# Fitting a helical minibinder to a Cystobacterineae kinase

The target is a serine/threonine protein kinase from Cystobacterineae, possibly just one domain of it. Every structure and binding verdict here comes from prediction, not experiment.

Target sequence: MFVGESAWVVLDANQTSTSPVTLYEGNIESILEEDLGLLEAPARLYGRVWTSGPQAIIRYYSAQPMNGGDQVPICAVARLGLGQLRKRPESKPGTAIVDSPHAGVYIVNEFR

Starting binder, 77 residues: PSLAEKIARTISLFDRFVASRSESDLRELARFVIEEDDVTLSMVLFSLLKGHPDLMIYVSDYADSLREEMEAEKANQ

This is the structural model for those sequences.
């Protein structure tokens, strides 16, 4: 996989068609809607959500290929183009209500 | 402006930035999308950026810096 490679994802495997979607601080499983390099959709991306700021931040650390192989390490983030995953103002502490169940994911060198 | 007009402007600003690769065109694109704060425009822009993986990180980092700049301006008003 190369830095800057990207794909659409469903942000939360447990909330695949809801809008808006409530993300919770902690672990998250996202589902690829498109291939991300050699990772074929619908591979699962394992990551963590941070909700303390004005946007939800999601960093992905590993992926489960659909073919049943071992998890592979990745370094990827969820975003919407230039847009951050903006929290709705009614989000309770420890949560982030975001407008779309879909987002972009792209490969990075390191988390910031 | 209507949503359709905002989408058209986002595409136009993106096309201009890709053609010029200039920071000033990127700044105009990023400022517009950030200020509009609309999930549809953000999705449109991601769709456009998917065709340009070499620009993905640069544009993302630029936008993060610009948001910080814009928030600092608000705090000083």
């Amino acid at each position: 996989m190369f830095v800057g490679e990207s794909a659409w994802v469903v942000l939360d495997a447990n909330q695949t068609s809801t809008s808006p979607v409530t993300l919770y601080e902690g672990n998250i499983e996202s589902i690829l809607e498109e291939d991300l390099g050699l990772l074929e959709a619908p591979a699962r991306l394992y990551g963590r959500v941070w909700t303390s700021g004005p946007q939800a931040i999601i960093r992905y650390y590993s992926a489960q290929p659909m073919n049943g192989g071992d998890q592979v390490p990745i370094c990827a983030v969820a975003r919407l183009g230039l847009g951050q995953l903006r929290k709705r103002p009614e989000s309770k502490p420890g949560t982030a209500i975001v407008d779309s169940p879909h987002a972009g994911v792209y490969i990075v060198n390191e988390f910031r | 402006p209507s949503l359709a007009e905002k989408i058209a402007r986002t595409i136009s600003l993106f096309d201009r930035f890709v053609a010029s690769r200039s920071e000033s065109d990127l700044r105009e694109l990023a400022r517009f999308v950030i200020e509009e704060d609309d999930v549809t425009l953000s999705m449109v822009l991601f769709s456009l950026l998917k065709g340009h993986p070499d620009l993905m990180i640069y544009v993302s980092d630029y936008a993060d810096s610009l948001r910080e700049e814009m928030e600092a301006e608000k705090a000083n008003q």

The binder lays two helices against the target. From helix 3, Phe46 rests among the target's Ser6, Ala7, Trp8, Leu80, Gly81 and Gly104, while Lys50 pairs with target Glu34. From helix 4, Met56 and Ile57 meet target Tyr106, and Asp61 and Asp64 form salt bridges with target Arg112 and Arg79, respectively. The binder's Val33, Leu45 and Ala63 gather around target Leu82.

Each step makes several substitutions in the best design so far, called the parent.

## Helix 3 and its neighbours

Problem: Is the combination A30M, F46I, P53L and R67E predicted to be beneficial, detrimental or neutral?

Solution: Strongly detrimental. The variant cannot be placed reliably, so its contacts are unknown. In the parent, Ala30 grazes target Leu82, Pro53 meets target Gly4, and Arg67 hydrogen-bonds to the target's Leu82 backbone. Losing the broadly engaged Phe46 ring is a plausible cause, but any of the substitutions could contribute.

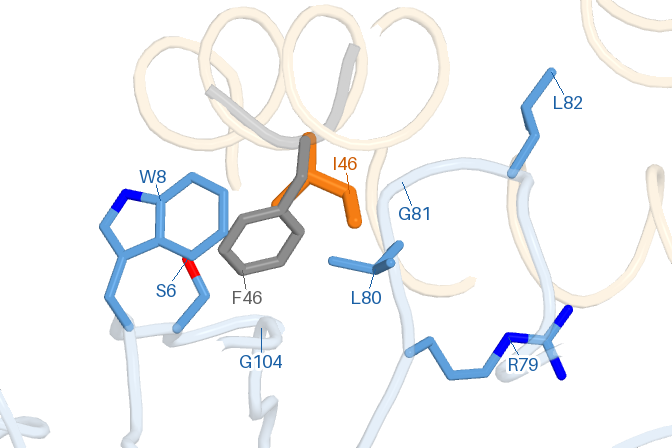
F46I, with the variant laid onto the parent's pose, near target Ser6, Trp8, Leu80 and Gly104 (old side chain gray, new orange, target blue). The close-ups each come from a single predicted structure, whose polar contacts are dashed; only those that persist from model to model count as bonds in the text.

Problem: Does the S47N, R67L variant lose or gain predicted affinity relative to the parent?

Solution: Neither, and the parent stays. On helix 3, Asn47 hydrogen-bonds to target Trp8, which Ser47 only brushed. On helix 4, Leu67 gives up arginine's hydrogen bond to the target's Leu82 backbone and leans on target Arg86 instead. These gains and losses may cancel.

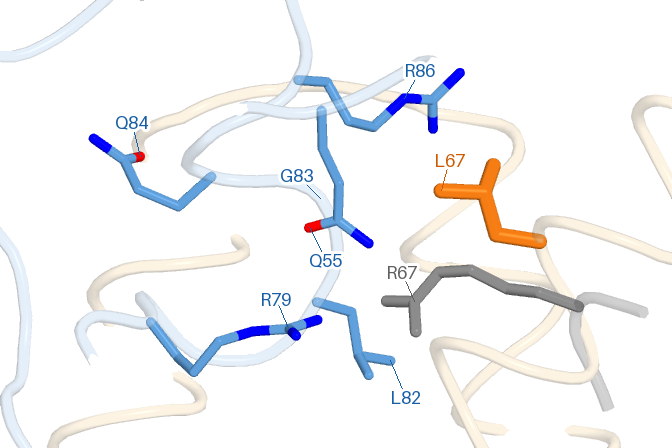
R67L beside target Leu82, Gln84 and Arg86.

Problem: Would the F46I, L49E variant be preferred over the parent for engaging the target?

Solution: No, the parent is predicted to bind far better, and no dependable placement emerges for the variant. Branched isoleucine cannot reproduce the flat face of Phe46, and glutamate puts a charge where Leu49 lay against target Gly81. Both failures so far share F46I, which makes it a suspect.

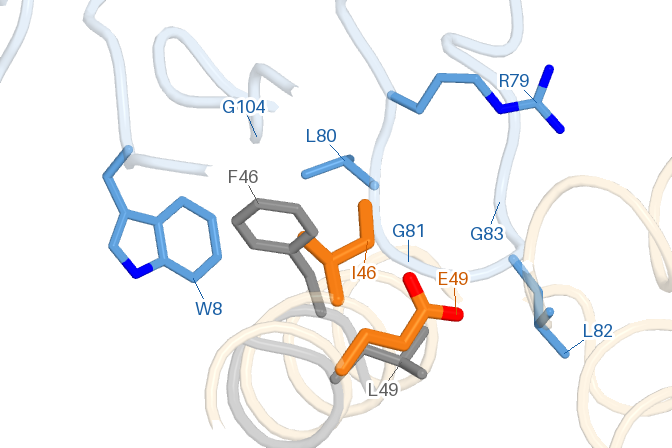
F46I and L49E, laid onto the parent's pose, near target Trp8, Leu80, Gly81 and Gly104.

Problem: How do V33M and S47Y rate as a change to predicted binding?

Solution: Neutral, most likely, so neither is kept. On helix 2, Met33 touches target Leu82 as valine did, and Tyr47 reaches target Trp8 no better than serine. The larger side chains seem to fit without finding much new to hold.

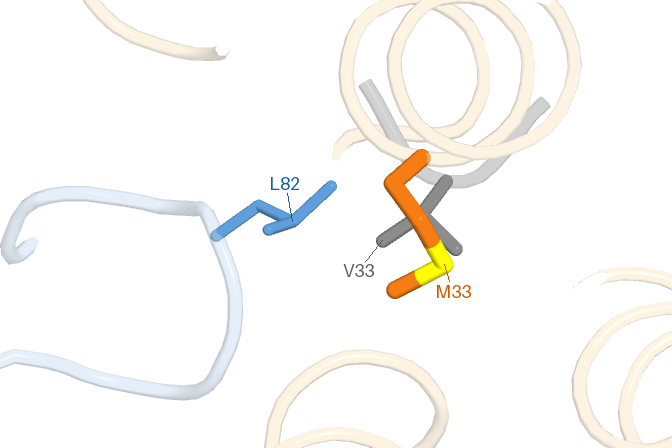
V33M beside target Leu82.

Problem: Do F46L and M56R cost us anything in predicted binding?

Solution: Yes, a great deal, and the model finds no convincing arrangement for the complex. Leucine keeps position 46 hydrophobic but removes the ring, while arginine brings a charge to where Met56 lay against target Gly4 and Tyr106. Either could spoil a close, largely nonpolar fit.

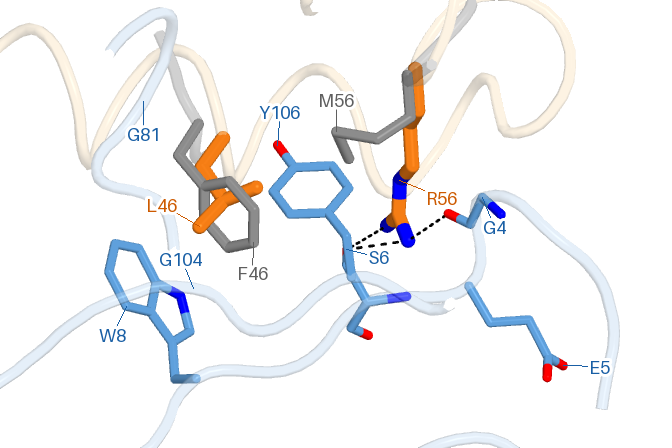
F46L and M56R near target Gly4, Trp8, Gly104 and Tyr106.

Problem: In the model, do S12A, E36Q, L49R and G51P tighten or loosen the complex?

Solution: They loosen it. Binder positions 12, 36 and 51 make no lasting contact before or after. Arg49 leaves target Gly81 for a hydrogen bond to target Ser6 and a salt bridge with target Glu34, but binder Lys50 loses target Trp8, and binder Ser60 loses its bond to target Tyr106. Pro51 may also strain the end of helix 3, since proline lacks a backbone NH.

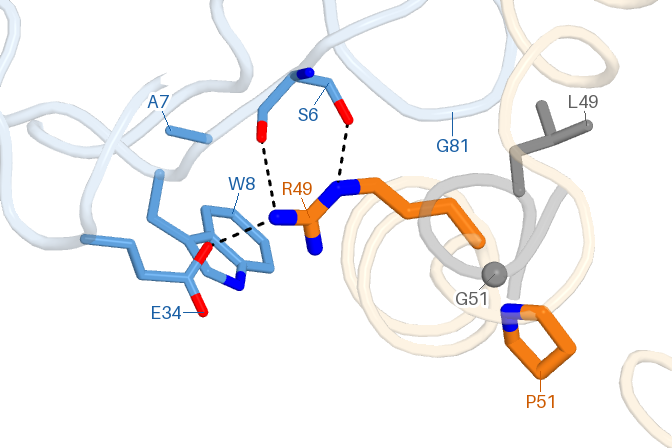
L49R and G51P near target Ser6, Trp8, Glu34 and Gly81.

## Helix 4 and the target's Arg79 to Arg86 loop

Problem: Which label suits the predicted effect of V39R with R67Y: beneficial, detrimental or neutral?

Solution: Detrimental. On helix 3, Arg39 touches target Ser100 and forms no salt bridge with target Asp99, valine's former neighbour. Tyr67 lies against target Gln84 and Arg86 but drops the hydrogen bond to the Leu82 backbone. Step 2 lost that bond without a net penalty, so it is probably not the whole explanation.

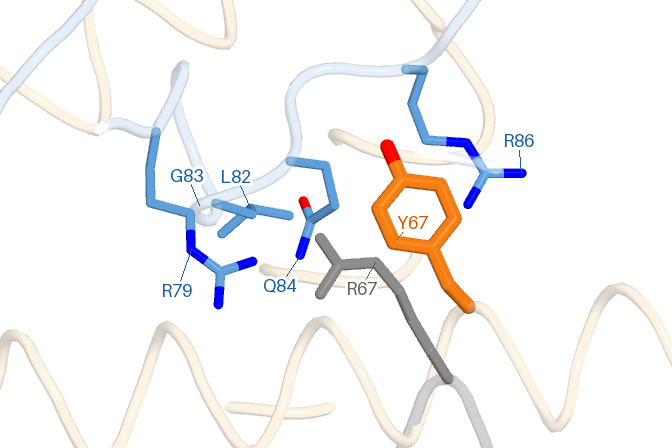
R67Y beside target Leu82, Gln84 and Arg86.

Problem: Could you tell me whether M56I with S60D loses or gains predicted affinity?

Solution: It gains affinity and becomes the parent. Ile56 keeps methionine's contact with target Tyr106 but lets go of target Gly4. Asp60 trades serine's hydrogen bonds to target Arg79 and Tyr106 for one to the target's Gly83 backbone. A carboxylate is a strong hydrogen-bond acceptor and may suit this arginine-flanked loop, though the two substitutions cannot be credited separately.

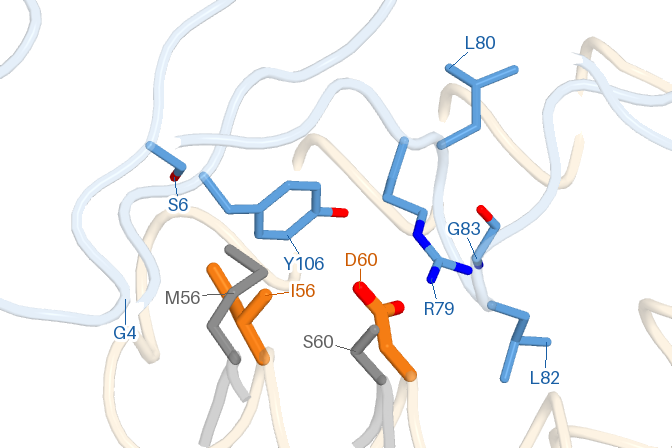
S60D and M56I near target Gly4, Arg79, Gly83 and Tyr106.

Problem: Would a variant with D37Y, L45I, F46Y and I57T be preferred over the new parent?

Solution: No; neither is predicted to bind better, and the parent stays. Tyr46 keeps most of phenylalanine's contacts and adds hydrogen bonds to the target backbone at Ala7 and Val105, suggesting that this site accepts another aromatic ring. In the binder's loop, Tyr37 exchanges a salt bridge with target Arg86 for contact with it and a hydrogen bond to target Asp99. Ile45 still meets target Gly81 and Leu82, and Thr57 remains peripheral.

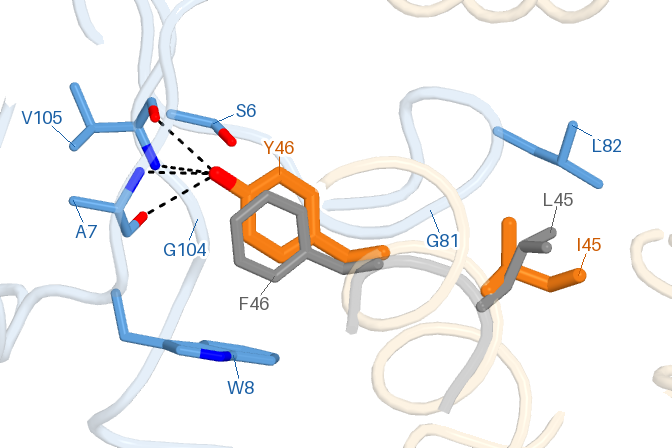
F46Y and L45I near target Ala7, Trp8, Leu82 and Val105.

Problem: How would you rate A30L, S47N, P53N and V59L for predicted binding?

Solution: Very harmful, most likely. Leu30 and Leu59 both engage target Leu82 less than the smaller residues they replace, and binder Phe46 loses target Leu80. Asn47 again bonds to target Trp8, as in the neutral step 2, and Asn53 still meets target Gly4. Crowding near Leu82, or losing a rigid proline at the start of helix 4, could matter, but the contacts do not clearly explain so large a drop.

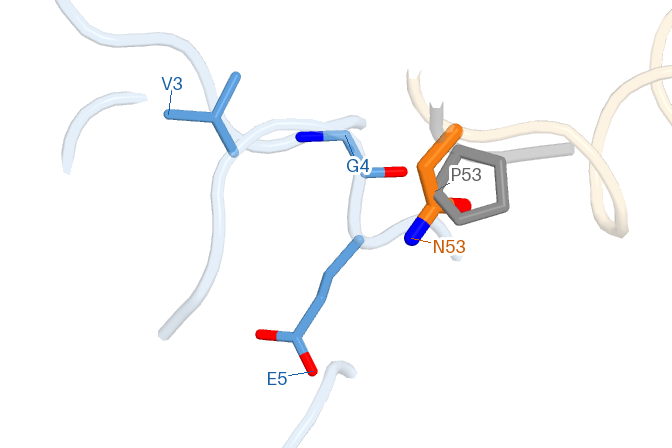
P53N beside target Val3, Gly4 and Glu5.

Problem: Do I57F and D60E carry a cost in predicted binding?

Solution: Yes, some binding is lost. Phe57 only skims the target, as isoleucine did. Glu60 gives up the bond to the target's Gly83 backbone, yet bonds to the Leu82 backbone and pairs with target Arg79. These contacts look favourable and do not account for the result; perhaps the longer acid or the poorly buried ring carries a cost.

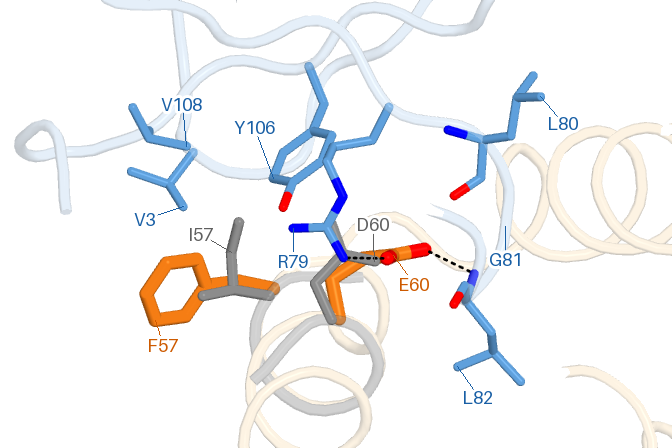
D60E and I57F near target Arg79, Leu82, Tyr106 and Val108.

Problem: Do S47E, I57E, D64T and R67L tighten or loosen the modelled complex?

Solution: They tighten it, and all four pass into the new parent. Glu47 hydrogen-bonds to target Trp8, and Glu57 turns a marginal position into one that touches target Tyr106 and pairs with target Arg112. Thr64 swaps a salt bridge with target Arg79 for a hydrogen bond to target Gln55. Leu67 gives up arginine's hydrogen bonds and settles against target Pro54 and Arg86, while binder Glu71 gains a salt bridge with Arg86. A better charge match with the target's arginines may explain the gain, but no single substitution is isolated.

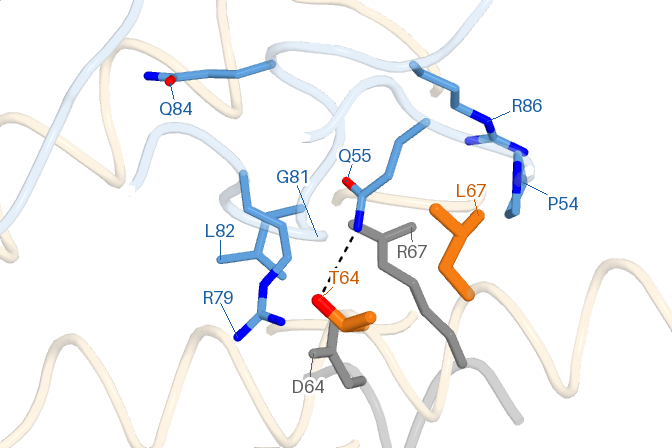
R67L and D64T near target Pro54, Gln55, Arg79 and Arg86.

## The target's strands around Trp8 and Tyr106

Problem: Are S42R, K50R, I56W and L67A together predicted to be beneficial, detrimental or neutral?

Solution: Detrimental. Arg50 keeps the salt bridge with target Glu34 and adds bonds to target Ser6. However, Arg42 abandons serine's snug place along target Leu82, Gly83 and Gln84, finding Leu80 and the Leu82 backbone instead. Trp56 stays on target Tyr106 but shifts from Gly4 toward Val77 and Val108, and Ala67 loses leucine's contacts altogether. The lost close fit may outweigh the new bonds.

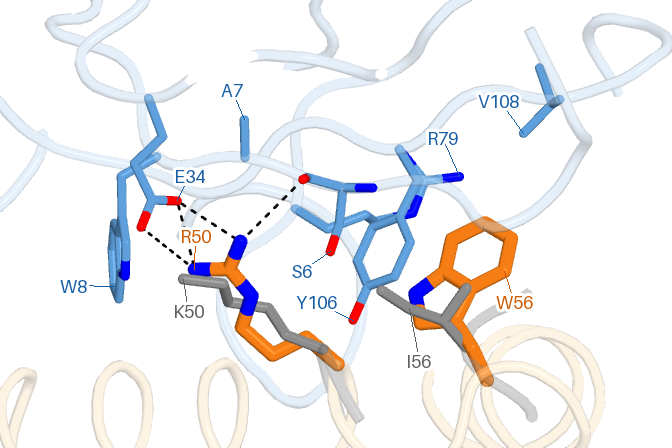
I56W and K50R near target Ser6, Glu34, Tyr106 and Val108.

Problem: Does the V39I, F46M variant lose or gain predicted affinity?

Solution: It loses a great deal. Met46 still reaches target Trp8 and Gly104, and touches Gly81, but releases Ser6, Ala7 and Leu80. Ile39 moves from target Gln84 and Asp99 to Leu80 and Ser100, and binder Asp61 loses its salt bridge with target Arg112. A flexible chain appears to be a poor stand-in for the ring.

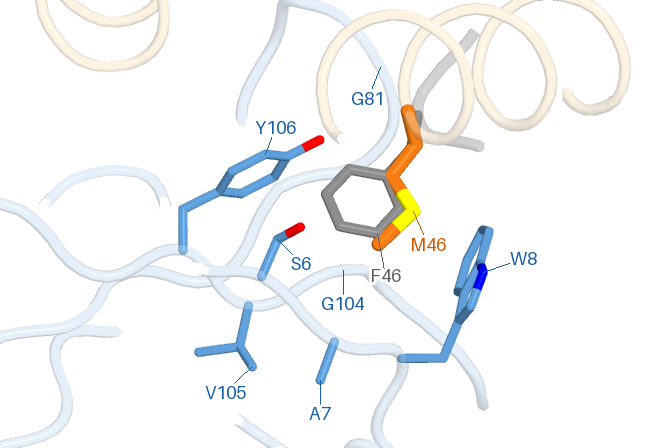
F46M among target Ser6, Ala7, Trp8 and Gly104.

Problem: Would V33I with F46M be preferred over the parent?

Solution: No, the parent is predicted to bind far better. Ile33 preserves the contact with target Leu82, while Met46 again misses target Ser6, Ala7 and Leu80. With a conservative partner and the same large drop, F46M is the likeliest cause in both steps.

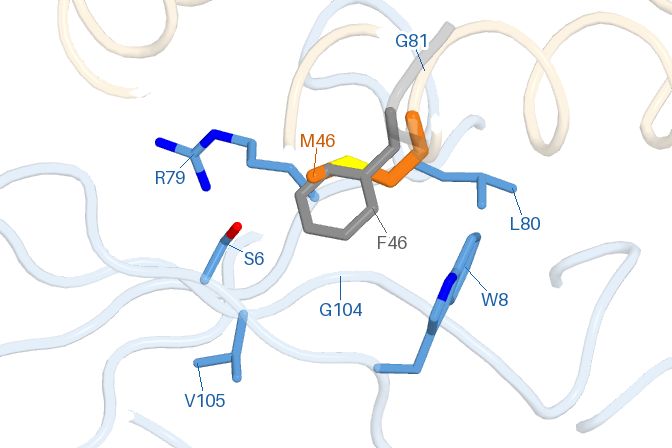
F46M among target Ser6, Trp8, Leu80 and Gly104.

Problem: How do F46N and I56L rate for predicted binding?

Solution: Very harmful, most likely. The binder shifts on the target. Asn46 hydrogen-bonds to the target backbone at Arg79 and Gly81 but leaves Ser6, Ala7 and Gly104, and Leu56 keeps target Tyr106 while exchanging Gly4 for Arg79. Binder Asp37 ends up near the like-charged target Asp99. Polar bonds apparently cannot replace the surface the ring covered.

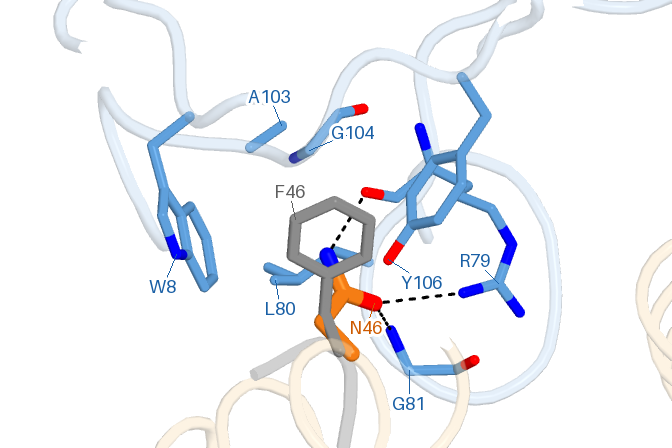
F46N among target Trp8, Arg79, Gly81 and Tyr106.

## The whole interface

The best design comes from step 12 and carries S47E, M56I, I57E, S60D, D64T and R67L. It is predicted to bind far better than the start, with a confidently modelled interface.

Final sequence: PSLAEKIARTISLFDRFVASRSESDLRELARFVIEEDDVTLSMVLFELLKGHPDLIEYVDDYATSLLEEMEAEKANQ

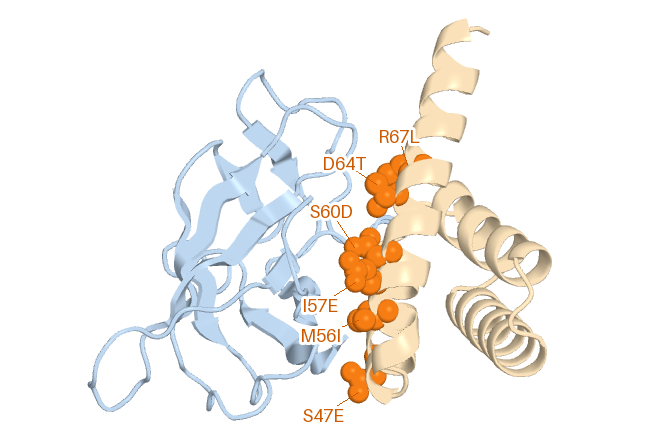
The final complex, with the target pale blue, the binder pale orange and the side chains that differ from the start as orange spheres.

Above all, the predictions favor an aromatic ring at binder position 46, against the target's Ser6 to Trp8 strand, Leu80 and Gly104. Phenylalanine serves and tyrosine appears tolerated, whereas every variant with a nonaromatic residue there fared far worse.

Around that anchor, they favor modest hydrophobic side chains at binder positions 30, 33, 45 and 63 to enclose target Leu82, serine at 42 against the same loop, isoleucine at 56 on target Tyr106, and leucine at 67 on target Pro54 and Arg86.

The polar rim of the best model is mostly acidic. Binder Asp37, Glu57, Asp60, Asp61 and Glu71 face the target's Arg79, Arg86 and Arg112, while binder Lys50 answers target Glu34. Binder Glu47 and Thr64 hydrogen-bond to target Trp8 and Gln55, respectively.

The predictions discourage arginine at binder positions 39, 42, 49 and 56, and extra bulk at 30, 56 and 59, although each was tried only alongside other substitutions. They also warn against trading a close fit for extra hydrogen bonds or salt bridges, which several of the less favored variants gained to no avail.